Design review of a nanobody against a Pandoraea DUF4936 domain-containing protein

The site on this Pandoraea DUF4936 domain-containing protein posed a problem of mixed chemistry. Its helices placed alanines and leucines among glutamines and charged side chains, so a binder had to cover nonpolar surface without leaving buried polar groups unpaired. All structures and outcomes here came from a structure prediction model and its interface score, and none was checked by experiment.

Target sequence: MAAMHCYVYYRVAGAQASAARALVDALFQRMAAGSSATPRLQIRCDPVTGEHDGATSDATWMELYPDVSPGFVEQLEQQAAQLGLTQLLEGGRHVECFCDAPPCA

Starting nanobody: QVQLQESGGGLVQAGGSLRLSCAASGSIFRIPIMGWYRQAPGKQRELVAAISEGLAANYANSVKGRFTISRDNAANTVYLQMNSLKPEDTAVYYCNVFRYDSSGTLSEYWGQGTQVTVSS

Predicted starting complex, target first:
């Protein structure tokens, strides 16, 4: 079966970055029991310099969940809400999932 | 490792109040999240309330306006003030803690549970 990968992105206020990181770490730990692939946390960076936003500025974060099953996102967002991550972020968590393109388009 | 000491459960009549406490001790560098879950017989464990180290709280809809979570960061202790108790609140209540050790590893801990019984 084709692997499905899910990407969750949102804005994090600089003042909330430490708390948000801890909640993401907790979320990864709770979700790890059902996955063989390691989730990753990324921060948007400048494609020219490679620098990402500093601790005192708003930043865009992306959670990467490789090789997940259908139903994963519902469980993920339930856990994010239970941990308080959803409430910490004033903006929404944006979720998109992608599968490999078929070989014959 | 980490020990969780829960207290404050018991039997109370509907409309009454109880206050739960849970103190974390042991090898603790930082506790980003503390909270309370509950489990009634034959049901799954469900969130009641959680509170971050920055004191942001969130609640299950069924307890909003009746329960208040708080924490003392210096004492590594979380509290749940439960007012206007209903028979539906009868459950075993579990303390839940996420803690970093000094190496930066995050671990999740659960208390042994304390019974809350609300008689009609």

Residues were numbered sequentially along each chain, not by an antibody scheme. Each round made substitutions in the parent sequence, meaning the best nanobody up to that point.

Round 1 combined P32S in CDR1 with S107T and E108D in CDR3, and was far inferior by the score. In the parent, P32 had rested against target A22, S107 had grazed target Q29, and E108 had formed a salt bridge with target R30. The variant could not be placed reliably. A shorter aspartate may have struggled to reach the arginine, but no substitution could be blamed individually.

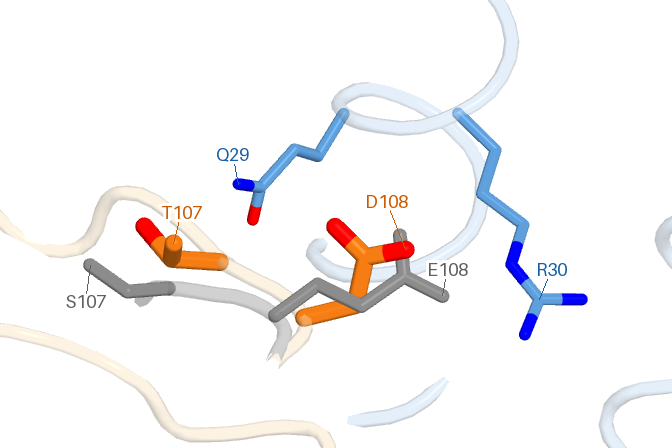
E108D and S107T are overlaid on the parent pose, with old side chains in gray, new ones in orange, and target Q29 and R30 in blue. Dashes in these pictures mark polar contacts in a single prediction; a bond that most other predictions lack is treated as absent in the text.

Round 2 tried P32A alone, which was superior by the score and was carried forward. Alanine only brushed target A22, but the pose shifted and binder I33 now lay against target A19 and A22 as well as L23. Binder Y37 traded its hydrogen bond to target R30 for one to the backbone of target L83, while binder N96 lost its bond to that arginine and binder L47 left target Q82. Removing the proline ring plausibly let the neighboring isoleucine settle over the small alanines.

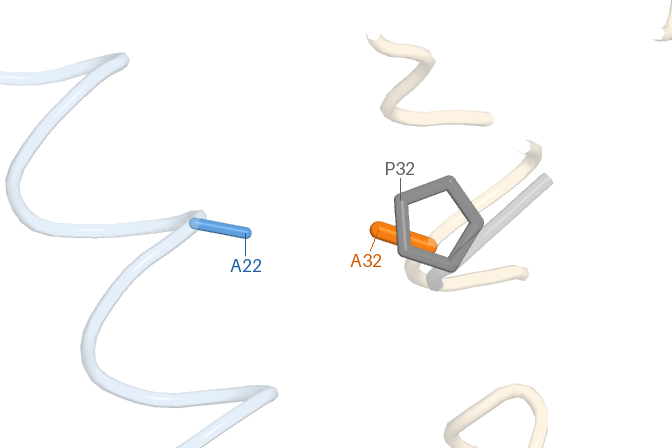
P32A is shown beside target A22, with the old binder laid onto the new pose.

Round 3 paired T105Y and L106I in CDR3. The result was superior by the score and became the parent sequence. Tyrosine leaned on target Q29, which threonine had scarcely reached. Isoleucine kept leucine's contacts with target A22, D25 and A26 and its backbone hydrogen bond to Q29, and binder N58 gained a bond to the backbone of target Q87. The broad ring may have covered the glutamine better, though this round did not separate the substitutions.

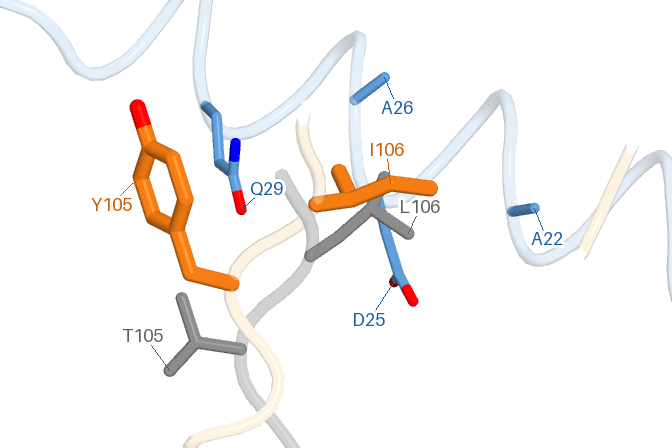
L106I and T105Y appear with target A22, D25, A26 and Q29.

Round 4, N58K in CDR2 with Y100I in CDR3, scored as far inferior. N58 had bonded to the backbone of target Q87 and touched L88, while Y100 had covered target A22 and D25 and hydrogen-bonded to the latter. No dependable pose emerged. Isoleucine could not supply that side-chain bond, and lysine added length and charge, so either could have contributed.

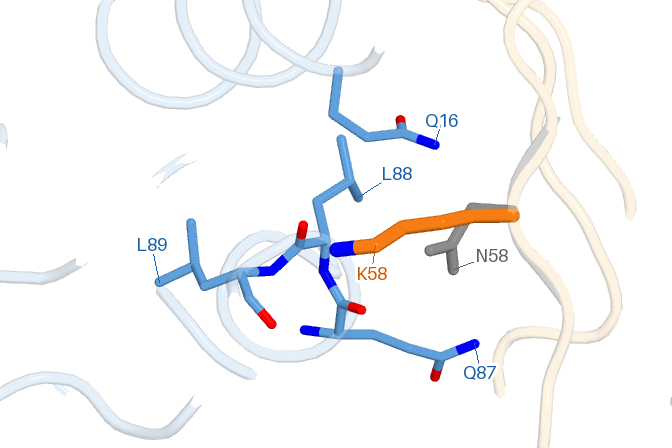
N58K is overlaid on the parent pose near target Q16, Q87, L88 and L89.

Round 5 tested N58L, and the score rated it inferior. Leucine still met target L88 but could not bond to the backbone of Q87. New contacts from binder Y37 to the backbone of target Q82 and from binder S52 to target A19 did not compensate, suggesting that a polar amide suited this spot better.

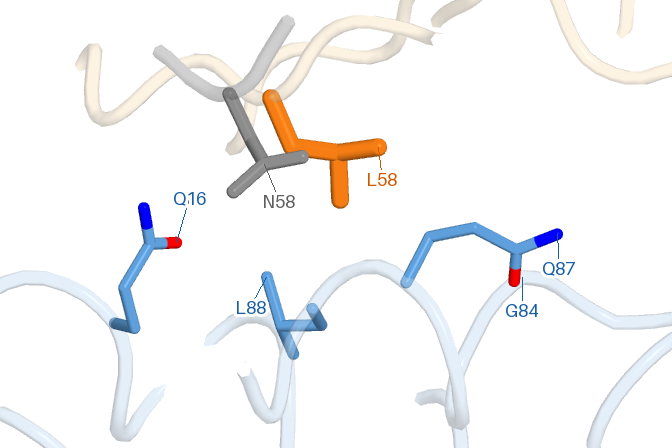
N58L is shown with target Q16, G84, Q87 and L88.

Round 6 made F98Y in CDR3, which was inferior by the score. Both rings sat against target L23, A26 and L83, a nonpolar patch where an added hydroxyl was probably costly to bury. Elsewhere, binder Y37 gained a bond to the backbone of target Q82, and binder N58 lost its bond to target Q87.

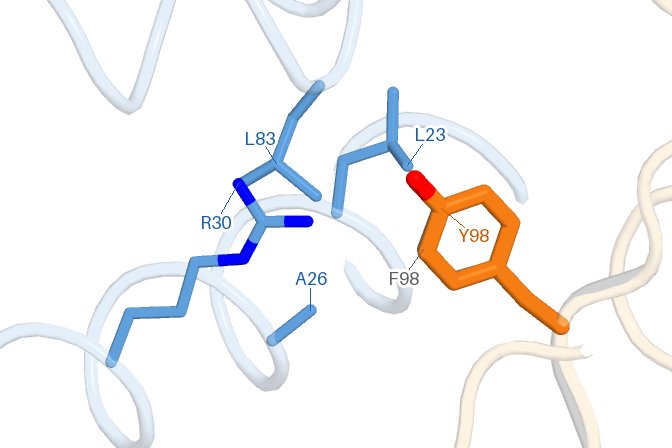
F98Y appears among target L23, A26, R30 and L83.

Round 7 brought together F29Y in CDR1 and G54D and A56N in CDR2. This variant proved superior by the score, and all three entered the parent sequence. Binder position 29 made no steady target contact before or after, and D54 just reached target S18. N56 kept alanine's packing against target A15 and added a hydrogen bond to its backbone. Binder S52 also settled on target A19, while binder N58 lost its bond to target Q87. The new amide offered the likeliest explanation, but it was not isolated here.

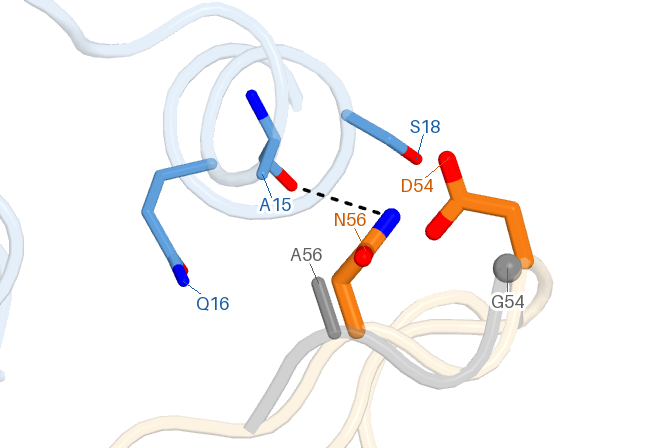
A56N and G54D are shown with target A15, Q16 and S18.

Round 8 combined Y105Q and E108Y, with a far inferior score. The parent's ring on target Q29 and its salt-bridge partner for target R30 were both replaced, and the model found no trustworthy arrangement. Losing the charge pair was a plausible cause, as was losing the ring.

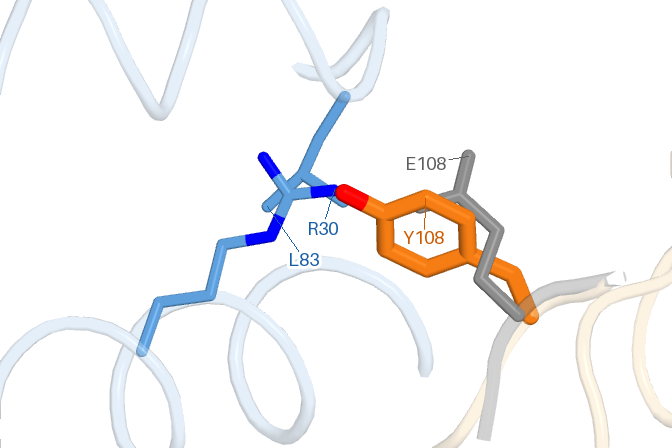
E108Y is overlaid on the parent pose beside target R30 and L83.

Round 9 tried S52N in CDR2 and came out about level by the score, so serine stayed. Asparagine kept the contact with target A19 and added hydrogen bonds to target S18 and the A15 backbone, and binder D54 also bonded to S18. These bonds brought no evident benefit, perhaps because they only replaced bonds to water.

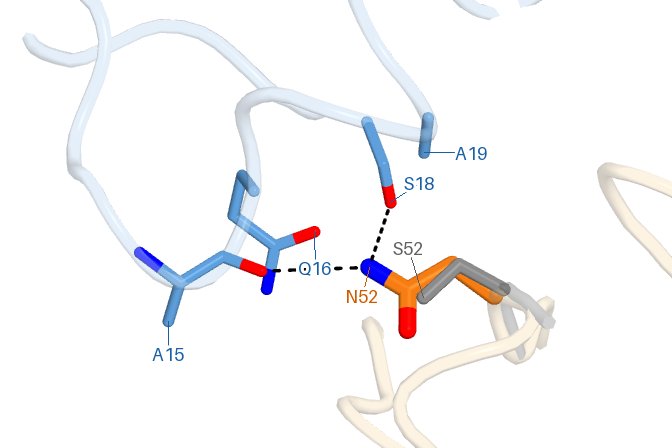
S52N appears with target A15, Q16, S18 and A19.

Round 10 paired D54E with I106L and was far inferior by the score. The longer glutamate formed a hydrogen bond with target S18, and leucine retained isoleucine's contacts. Binder L47 gained target G84, while binder S52 lost target A19. These modest changes did not explain so large a drop.

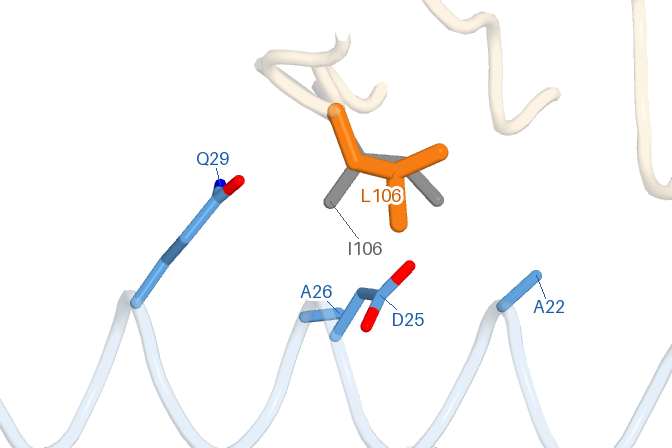
I106L is shown against target A22, D25, A26 and Q29.

Round 11 made I33Y, Y100G and Y105H, which the score judged far inferior. In the parent, I33 had covered target A19, A22 and L23, Y100 had engaged target A22 and D25, and Y105 had lain on target Q29. The variant's placement was uncertain. Crowding at binder position 33 and the missing side chain at 100 were reasonable suspects, but the three effects could not be separated.

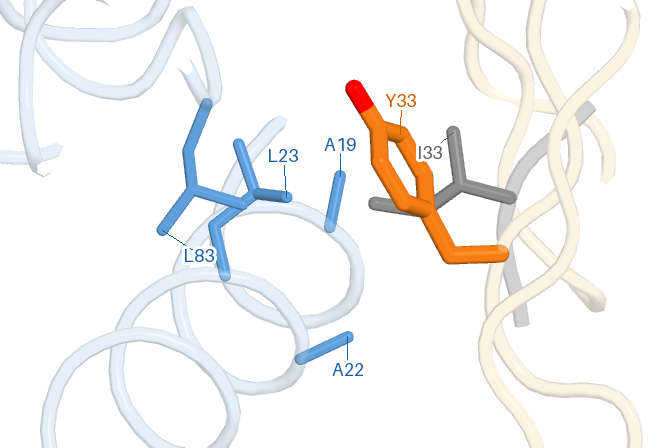
I33Y appears with target A19, A22, L23 and L83.

Round 12, Y105R with I106L, was far inferior by the score. Arginine made only glancing contact with target Q29, where tyrosine had packed. Leucine lost target A22 but kept the other contacts at that position, and binder D54 gained a bond to target S18. Thinner coverage of the helix by CDR3 probably outweighed that bond.

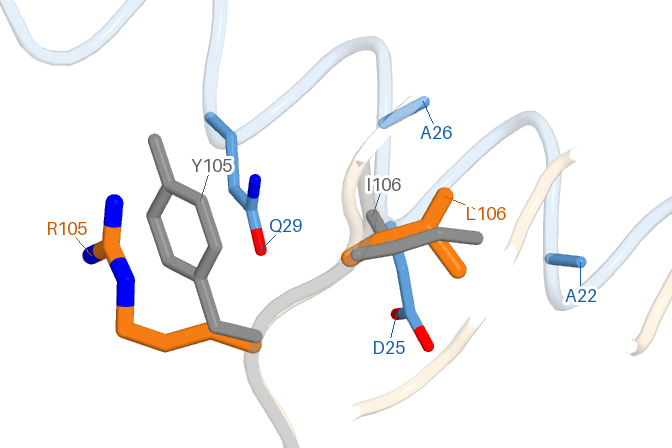
I106L and Y105R are shown with target A22, D25, A26 and Q29.

Round 13 tested Y100F alone, and its score was far inferior. Phenylalanine still touched target A22 but lost both the hydrogen bond and the packing with D25, and binder S52 came away from target A19. Since only a hydroxyl had been removed, its bond to the aspartate appeared to be an anchor of the predicted interface.

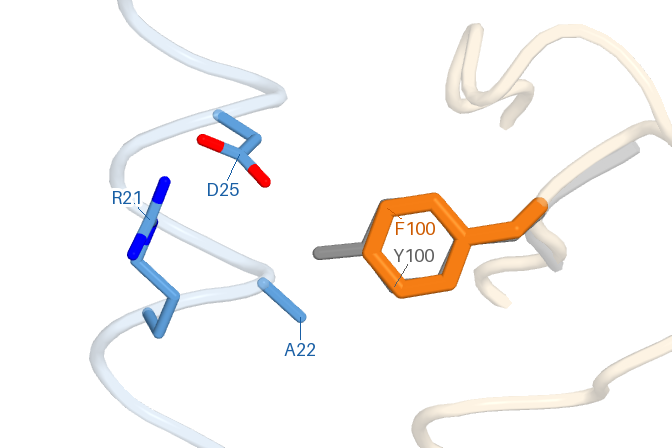
Y100F appears beside target R21, A22 and D25.

Round 14 made I106L by itself, which was inferior by the score. Packing on target A22, D25 and A26 and the backbone bond to Q29 all persisted, so the contacts gave no explanation. Isoleucine's branching near the backbone may have suited the loop better. The larger losses in rounds 10 and 12 suggested that D54E and Y105R had each carried a further cost, at least alongside leucine.

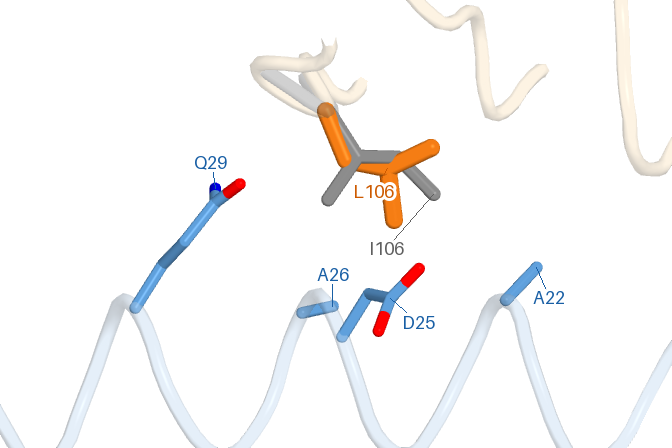
I106L is drawn with target A22, D25, A26 and Q29.

Round 15 tried N56S and scored as inferior. Serine preserved the hydrogen bond to the backbone of target A15 but no longer packed against that residue. Asparagine's value therefore seemed to depend on its size as well as its bond.

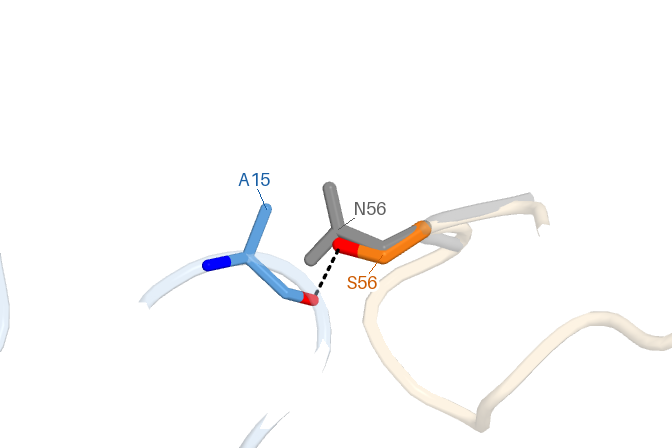
N56S is shown beside target A15.

Round 16, S52A, left the score essentially unchanged and was not adopted. Alanine rested on target A19 just as serine had. Together with round 9, this implied that hydrogen bonding at this position mattered little.

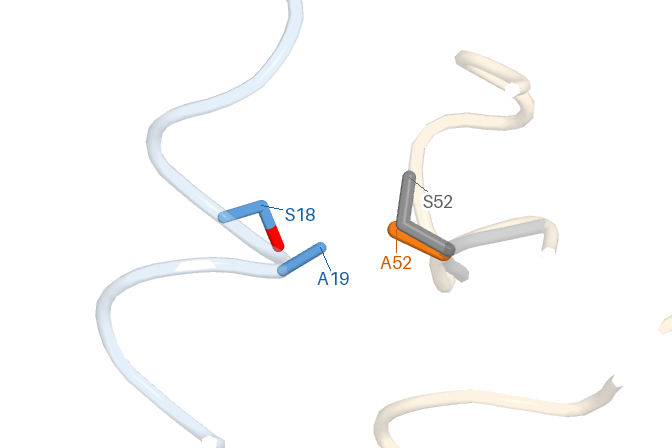
S52A appears with target S18 and A19.

Round 17 combined I33D, S52G and I106V, and was far inferior by the score. No reliable complex was predicted. Aspartate put a charge where I33 had covered target A19, A22 and L23, glycine removed a side chain from target A19, and valine shortened the one on target A22, D25 and A26. A charge facing nonpolar surface seemed the most likely problem, although none of the three was tested alone.

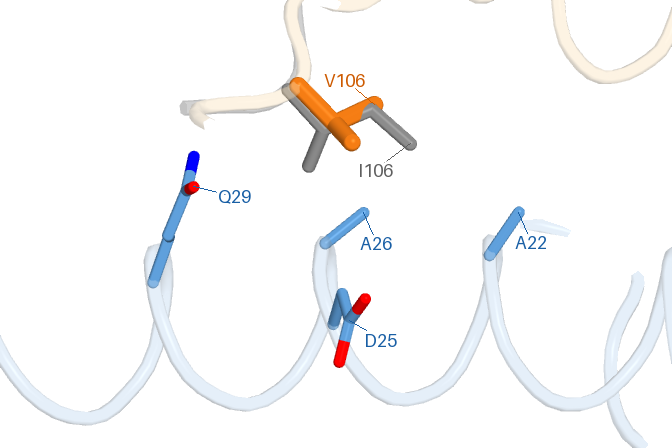
I106V is overlaid on the parent pose with target A22, D25, A26 and Q29.

The best design was the one from round 7, carrying F29Y, P32A, G54D, A56N, T105Y and L106I. It was far superior to the start by the score, and its interface was predicted with confidence.

Final nanobody: QVQLQESGGGLVQAGGSLRLSCAASGSIYRIAIMGWYRQAPGKQRELVAAISEDLNANYANSVKGRFTISRDNAANTVYLQMNSLKPEDTAVYYCNVFRYDSSGYISEYWGQGTQVTVSS

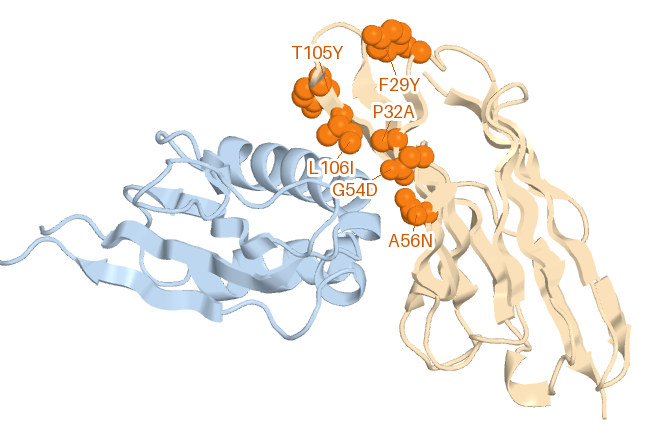
The final complex is shown with the target in pale blue, the binder in pale orange, and side chains that differ from the start as orange spheres.

The predictions favored a nonpolar center with well-matched polar groups around it. Binder I33 covered target A19, A22 and L23, with alanine preferred to proline beside it, and binder F98 covered target L23, A26 and L83. In CDR3, the clearest need was a tyrosine at 100 to bond with target D25, and isoleucine was preferred to leucine at 106. An aromatic ring at 105 over target Q29 and a glutamate at 108 opposite target R30 also appeared favorable, though only on evidence from combined substitutions. In CDR2, asparagine did best at 56, against target A15, and at 58, against target L88, while 52 accepted serine, alanine or asparagine. Binder Y37, L47 and A57 completed the modelled interface at target L83, Q87 and Q16, respectively, and were never varied.

The predictions disfavored adding a hydroxyl at binder position 98, removing the one at 100, shrinking 56 or making 58 nonpolar. Less directly, they argued against a charge or a large ring at 33 and against replacing Y105 or E108. Extra hydrogen bonds to target S18 never came with a better score, so preserving close packing and the bond to target D25 looked like the better route to predicted binding.